Mutations in a minibinder against UPF0342 protein BR63_02195

The target is UPF0342 protein BR63_02195 from Clostridia: MVYDKAHELAKALRFSPEYRQFKEAKEKISRNPESQKILEDFHKKQLEIQTMQMLGKEIPPEKMREYEKMSEILNYHPSVREFLQAEYKIAQMFADIQKILAEALDLELPKNE

The starting minibinder is: SKKELARYSLALHRQFAKFYKRRYGKADEKSLLADLEKMAKSSGPGSYVYEMLRMHGIVALAALLD

Folding the sequences together gives this model.
Amino acid sequence: MVYDKAHELAKALRFSPEYRQFKEAKEKISRNPESQKILEDFHKKQLEIQTMQMLGKEIPPEKMREYEKMSEILNYHPSVREFLQAEYKIAQMFADIQKILAEALDLELPKNE
Amino acid sequence: SKKELARYSLALHRQFAKFYKRRYGKADEKSLLADLEKMAKSSGPGSYVYEMLRMHGIVALAALLD
Repeated sequence: MVYDKAHELAKALRFSPEYRQFKEAKEKISRNPESQKILEDFHKKQLEIQTMQMLGKEIPPEKMREYEKMSEILNYHPSVREFLQAEYKIAQMFADIQKILAEALDLELPKNE
Repeated sequence: SKKELARYSLALHRQFAKFYKRRYGKADEKSLLADLEKMAKSSGPGSYVYEMLRMHGIVALAALLD
């Protein structure tokens, strides 16, 4: 019963519109070196901010402005924008599902809230 | 809610950073970034851990922009 539900969930994710959008956008980017470079730069900046967050540090306002400026460039690179939008939706789904499972098993959550 | 999810994602990151420092004796930005980049390029469990952390990072970052 539990494992049947787990497989149903995996199938729902695999055939979701969000995952389809992600795969299609990734395919478009794979054919365009300029798009690949822009995506790489975006992911690198995200990772830099992520490491600061992991360590509990404030993100310098300049770093946030750089990230926001890069985001504006996406208006001129729709395949990268579409990929990042799909990636965000998938990340939300993944995080939500993990939280649901953790709460179901009363695992130590970050939450007092 | 979006806020609750961001807090959950950030808390997972901070637990990983605490474990990372305890295990390897380092937890500065450059060291962590370099090791995450190595995990991203590894084959096997390291790349899965990297992708899991990155997805939570995307969620936490989106909350900063709100």

Nothing here was measured experimentally; all structures and binding effects are computational predictions.

In round 1, the R54H, M55W, G57L variant is predicted to perform worse than the template, meaning the best design so far (initially the starting binder). H54 trades a salt bridge with target E87 for a hydrogen bond, W55 adds target I90 to A91 and F94, and L57 packs against target Q46 and Q50. The added bulk may not repay the lost charge pair.

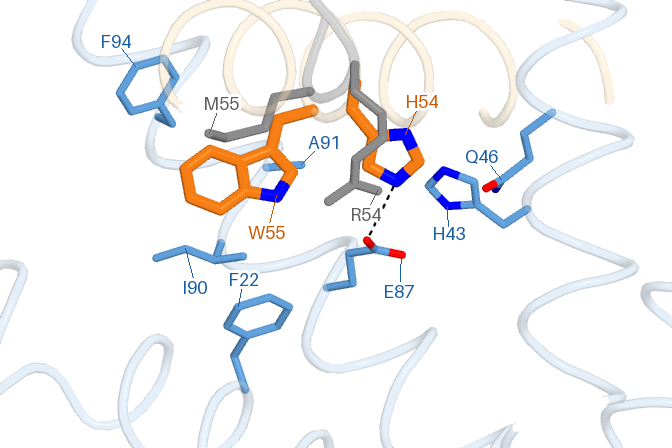
M55W and R54H near target E87, A91 and F94, with old side chains gray, new ones orange and target residues blue. In every panel, a dashed line is a polar contact in that particular model; the description keeps to bonds found in a majority of the models.

Round 2 considers R7K, H56Q and L64P. Predicted affinity falls sharply, and no reliable pose emerges. In the template, R7 has no stable target contact, H56 hydrogen-bonds to target Q98, and L64 lies against target Q53 and M64. Proline may disrupt the binder's third helix, though its effect is not isolated.

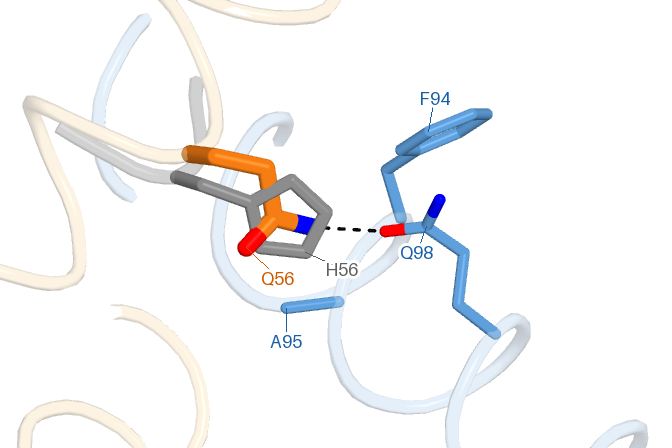
H56Q beside target F94, A95 and Q98.

Introducing E29L, M55L and A60K in round 3 gives a steep decline in predicted binding. The variant cannot be placed with confidence. Leucine cannot keep the E29 salt bridge to target K57, and branched L55 may fit target A91 and F94 less well than flexible methionine.

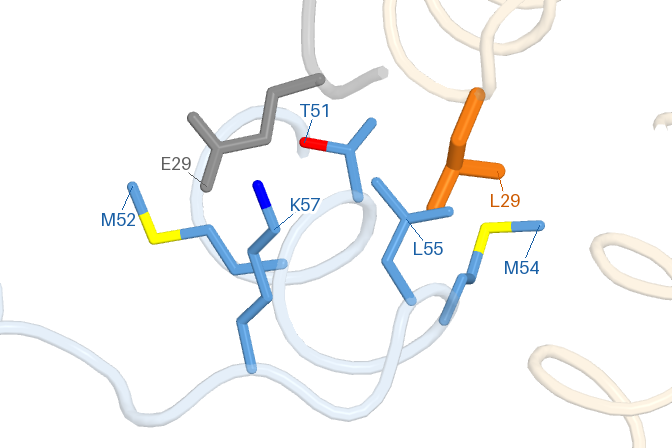
E29L, overlaid on the template's pose, near target M52, L55 and K57.

In round 4, K2W, Y8W and H13W produce looser predicted binding than the template. Position 2 still only grazes the target. W8 keeps target K99 but exchanges L109 for Q98, while W13 stays against target Q50 and M54 without histidine's hydrogen bond. Binder L61 and L65 also lose some packing, suggesting that the larger rings disturb the wider fit.

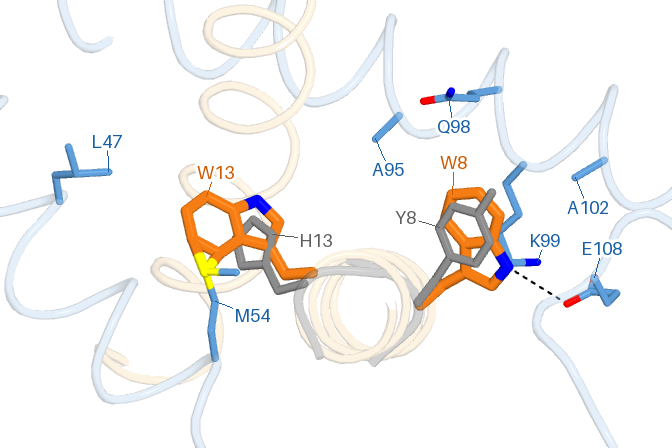
Y8W and H13W with target M54, Q98 and K99.

Benchmarked against the template, the A60M variant of round 5 ranks higher for predicted binding and replaces it. Alanine scarcely reaches target Q53, whereas the longer methionine packs against it, plausibly filling spare room beside the binder's third helix. Binder R54 also gains a hydrogen bond to target H43, although L65 loses target E68.

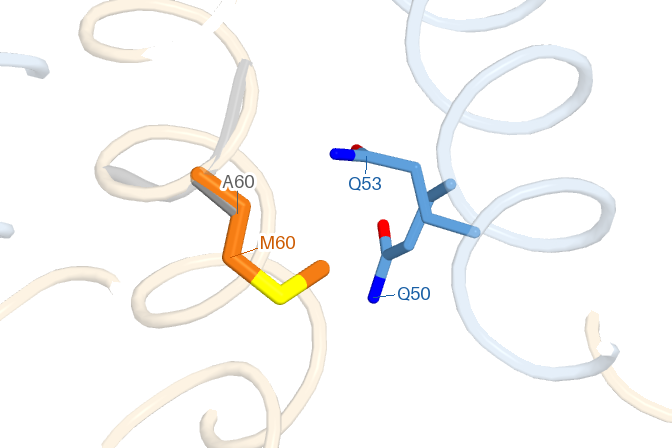
A60M beside target Q50 and Q53.

When the binder takes on H13L and E29Y in round 6, the predicted result is improved binding, and both mutations are kept. L13 retains packing with target Q50 and M54 but gives up the hydrogen bond. Y29 forgoes the salt bridge to target K57 and lies across E48, T51 and M52. Covering this surface may matter more than those polar links, but neither mutation can be credited alone.

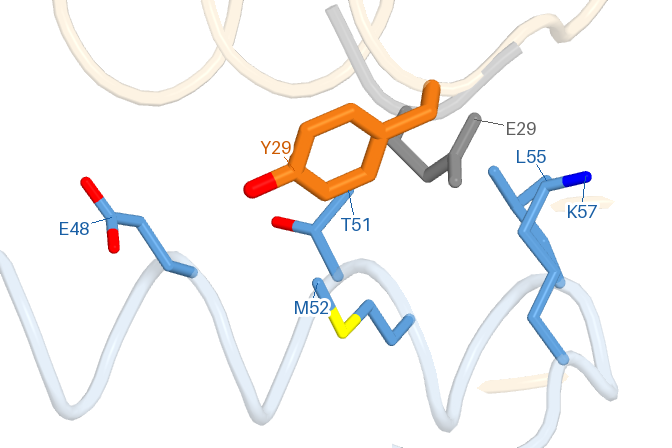
E29Y among target E48, T51, M52 and K57.

The L36D, Y50F variant of round 7 performs far worse than the template in the predictions. Both positions still touch target L47, so their contacts alone say little. A likely cost is placing charged aspartate against that nonpolar side chain, though loss of the tyrosine hydroxyl may contribute.

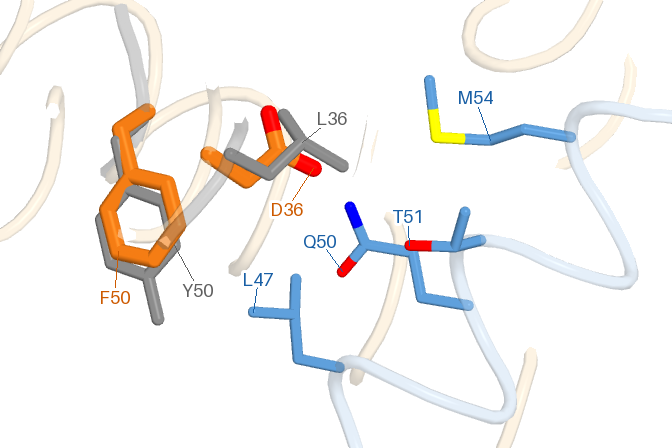
L36D and Y50F around target L47, Q50 and T51.

Round 8 considers E37K, which leaves predicted affinity about level and is not adopted in this round. The salt bridge to target K44 disappears, and K37 merely brushes target L47. That charge pair appears dispensable, or is offset by new packing elsewhere, such as binder L33 against target T51.

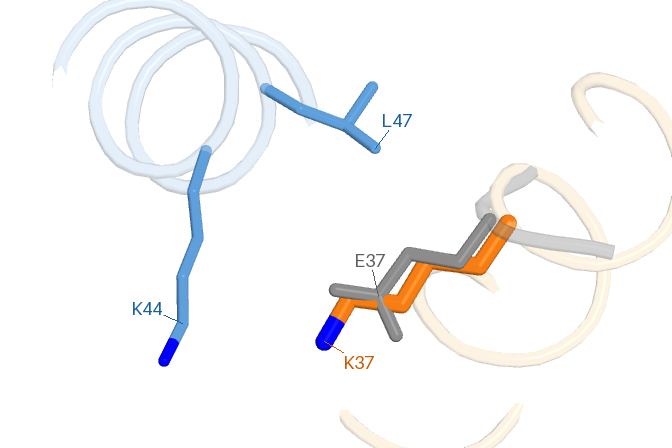
E37K near target K44 and L47.

Introducing L5M in round 9 brings no clear shift in predicted binding, so the template stands. Methionine preserves packing with target A95 and D96 and extends to K99. Either hydrophobic side chain seems adequate at this position in the binder's first helix.

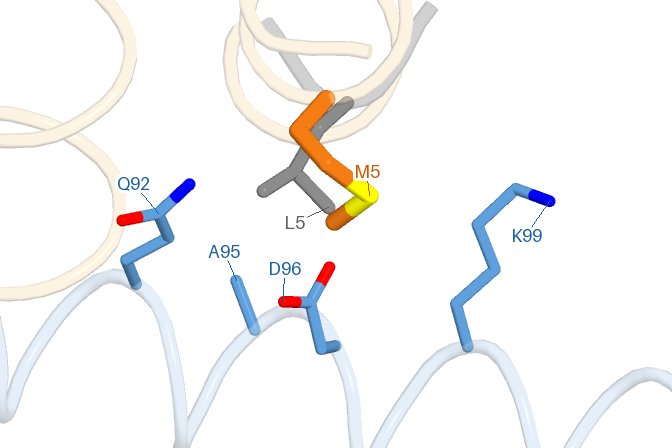
L5M alongside target A95, D96 and K99.

In round 10, R14L produces looser predicted binding. Arginine hydrogen-bonds to the backbone of target Q53 and rests against M54, while leucine only skims both. Binder L10 also loses its packing with target Q53. This single mutation suggests that position 14 benefits from a long side chain able to donate a hydrogen bond.

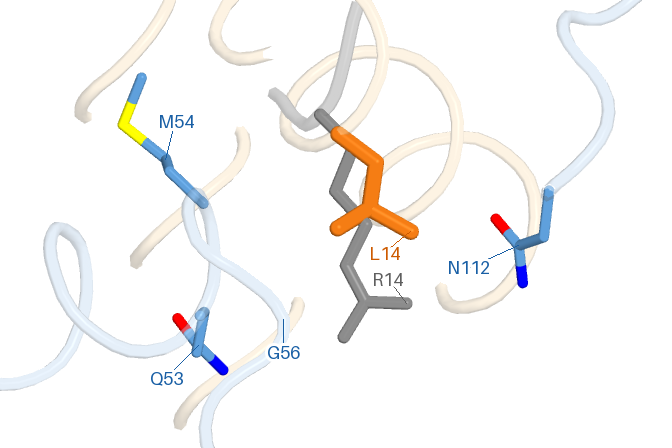
R14L near target Q53, M54, G56 and N112.

Compared with the template, the Y8R variant of round 11 ranks far lower for predicted binding. Tyrosine packs against target K99 and L109, whereas the arginine variant has no dependable pose. Replacing an aromatic surface with a positive charge beside that lysine probably explains the loss.

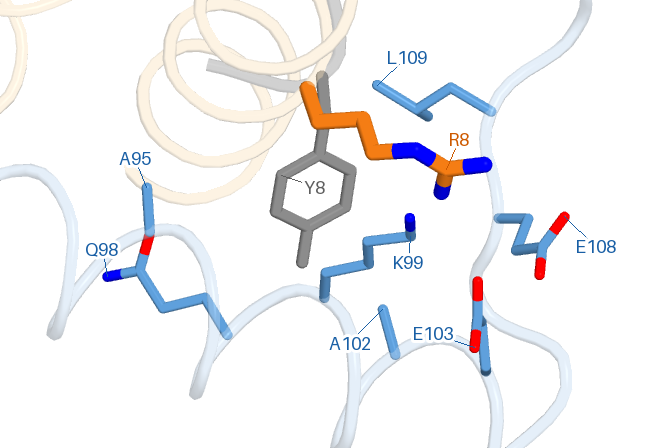
Y8R with target K99, A102, E103 and L109.

With P45V and L64K in round 12, binding is expected to stay about the same, and neither is retained. Position 45 has no persistent target contact in either form. Binder position 64 switches from target M64 to I59, suggesting that the end of the third helix accommodates a flexible, charged side chain.

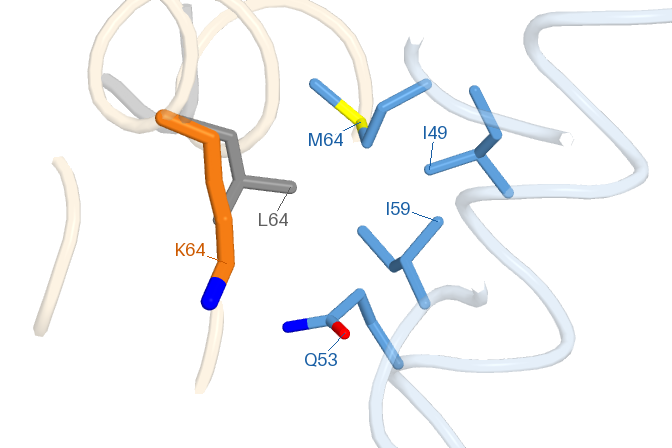
Binder L64K near target Q53, I59 and M64.

In round 13, the L13R, L33F variant is predicted to perform far worse than the template. R13 still meets target Q50 and M54, and F33 adds target K44 to L47 and E48. However, binder Y50 loses target L47, and binder L10 loses target Q53. Crowding by phenylalanine or partial burial of arginine could be responsible.

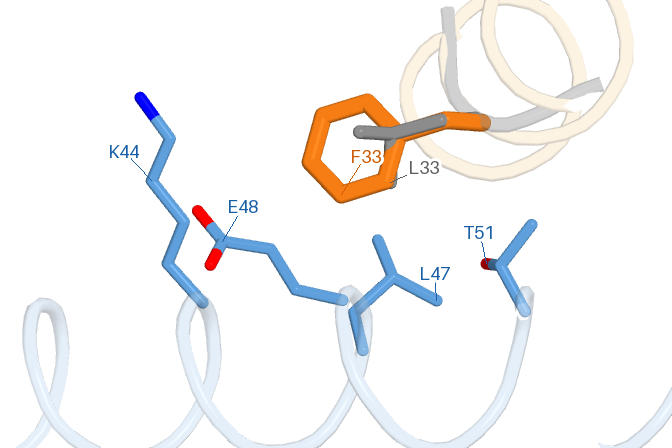
L33F beside target K44, L47, E48 and T51.

Round 14 considers Y29H, L33N and L61H, which together lower predicted affinity. Positions 29 and 33 both lose target E48, while H61 keeps target Q46 and I49. The more polar replacements may cover this partly nonpolar surface less effectively.

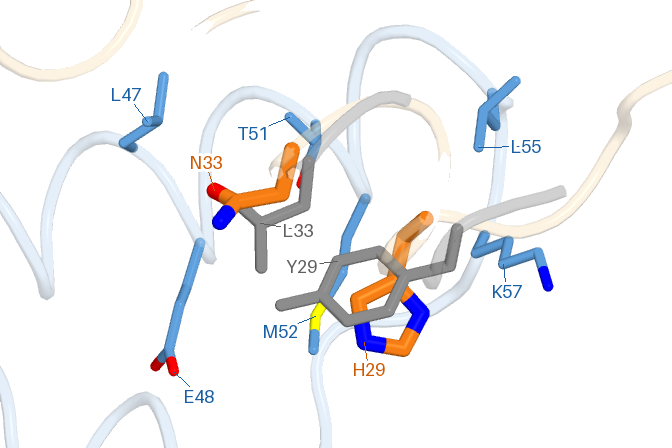
Y29H and L33N facing target L47, E48, T51 and M52.

Introducing D35F, E37K and M60V in round 15 improves predicted binding, and all three enter the template. Position 35 has no stable target contact before or after, K37 gives up the salt bridge to target K44, and V60 keeps target Q53 while releasing Q50. Because E37K alone was neutral, the gain probably involves D35F or M60V, but the contacts do not explain it.

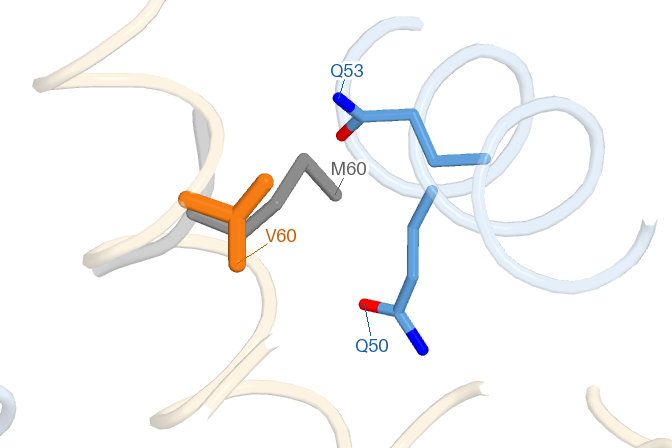
M60V beside target Q50 and Q53.

In round 16, L10S and A11V produce much looser predicted binding, with no trustworthy pose. Template L10 packs against target Q53, and A11 lightly touches target L109. Serine offers less packing surface, and both replacements favor helices less, so the binder's first helix may suffer.

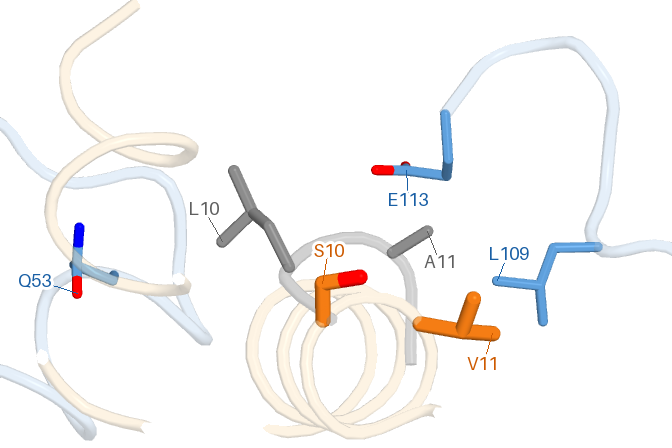
A11V and L10S, overlaid on the template's pose, near target Q53, L109 and E113.

Set against the template, the Y29R, L53M variant of round 17 ranks far lower for predicted binding. M53 makes fuller contact with target Q50, but the pose shifts, R29 loses tyrosine's packing with target T51 and M52, and binder L36 leaves target L47. The aromatic ring may help seat the binder's second helix.

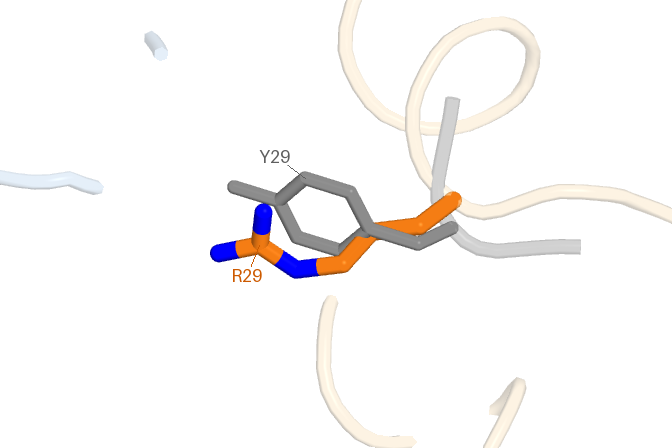
Y29R, with the earlier binder overlaid on the variant's pose.

When the binder takes on L12E and L13Y in round 18, the predicted result is weaker binding. E12 loses a glancing contact with target Q98. Y13 keeps the existing packing and adds a hydrogen bond to target Q50, yet binder L10, Q15 and L61 each lose packing. The new bond apparently does not offset the other changes.

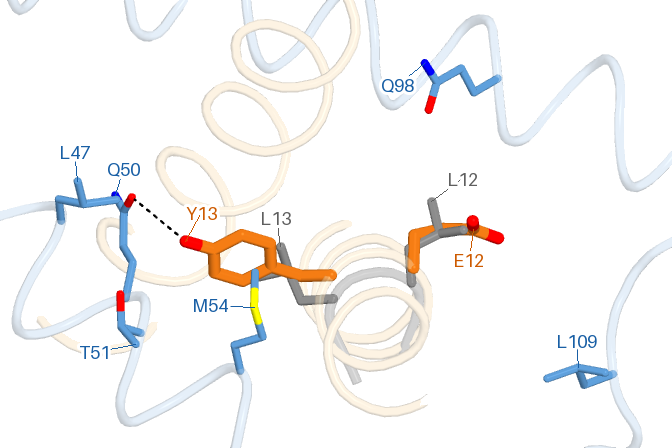
L13Y and L12E with target Q50, M54, Q98 and L109.

In round 19, the L36A, M55E variant is predicted to perform far worse than the template, and its pose is uncertain. Alanine shortens the side chain that covered target L47, and glutamate brings charge to the position facing target A91 and F94. Both plausibly undermine hydrophobic packing.

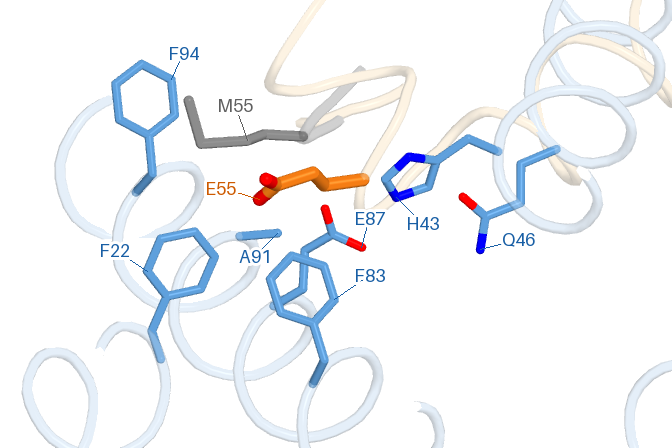
M55E, overlaid on the template's pose, near target E87, A91 and F94.

The best design comes from round 15, carries H13L, E29Y, D35F, E37K and A60V relative to the start, and ranks far above it for predicted binding, with a confidently modelled interface. Its sequence is: SKKELARYSLALLRQFAKFYKRRYGKADYKSLLAFLKKMAKSSGPGSYVYEMLRMHGIVVLAALLD

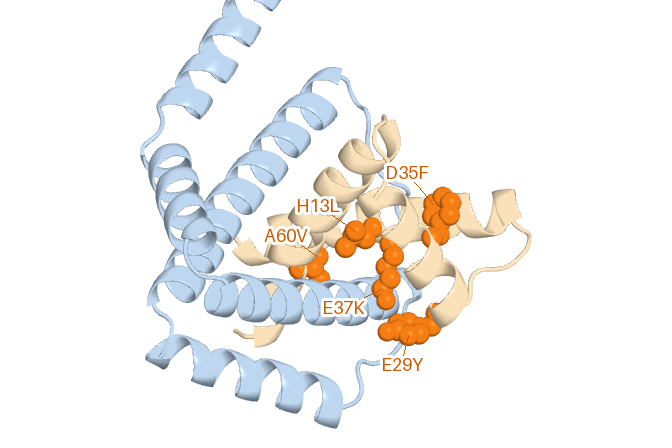
The final complex, with the target pale blue, the binder pale orange and side chains that differ from the start as orange spheres.

The predictions favor a binder that covers target L47, Q50, T51, Q53 and M54 with nonpolar side chains, here L10, L13, L32, L33, L36 and V60. They favor tyrosine at binder position 8, against target K99 and L109, and at position 29, against target T51 and M52. Binder M55 supplies flexible hydrophobic packing to target A91 and F94. The retained polar links run from binder R14 to the target Q53 backbone, R54 to target E87 and H43, and H56 to target Q98, although only R14 was tested alone.

Binder positions 5, 37, 45 and 64 tolerate some change. The predictions disfavor arginine at position 8 and leucine at 14. Less certainly, because these mutations came in groups, they also disfavor charge at 13, 36 or 55, large rings at 13, a small polar residue at 10, arginine at 29 and proline at 64.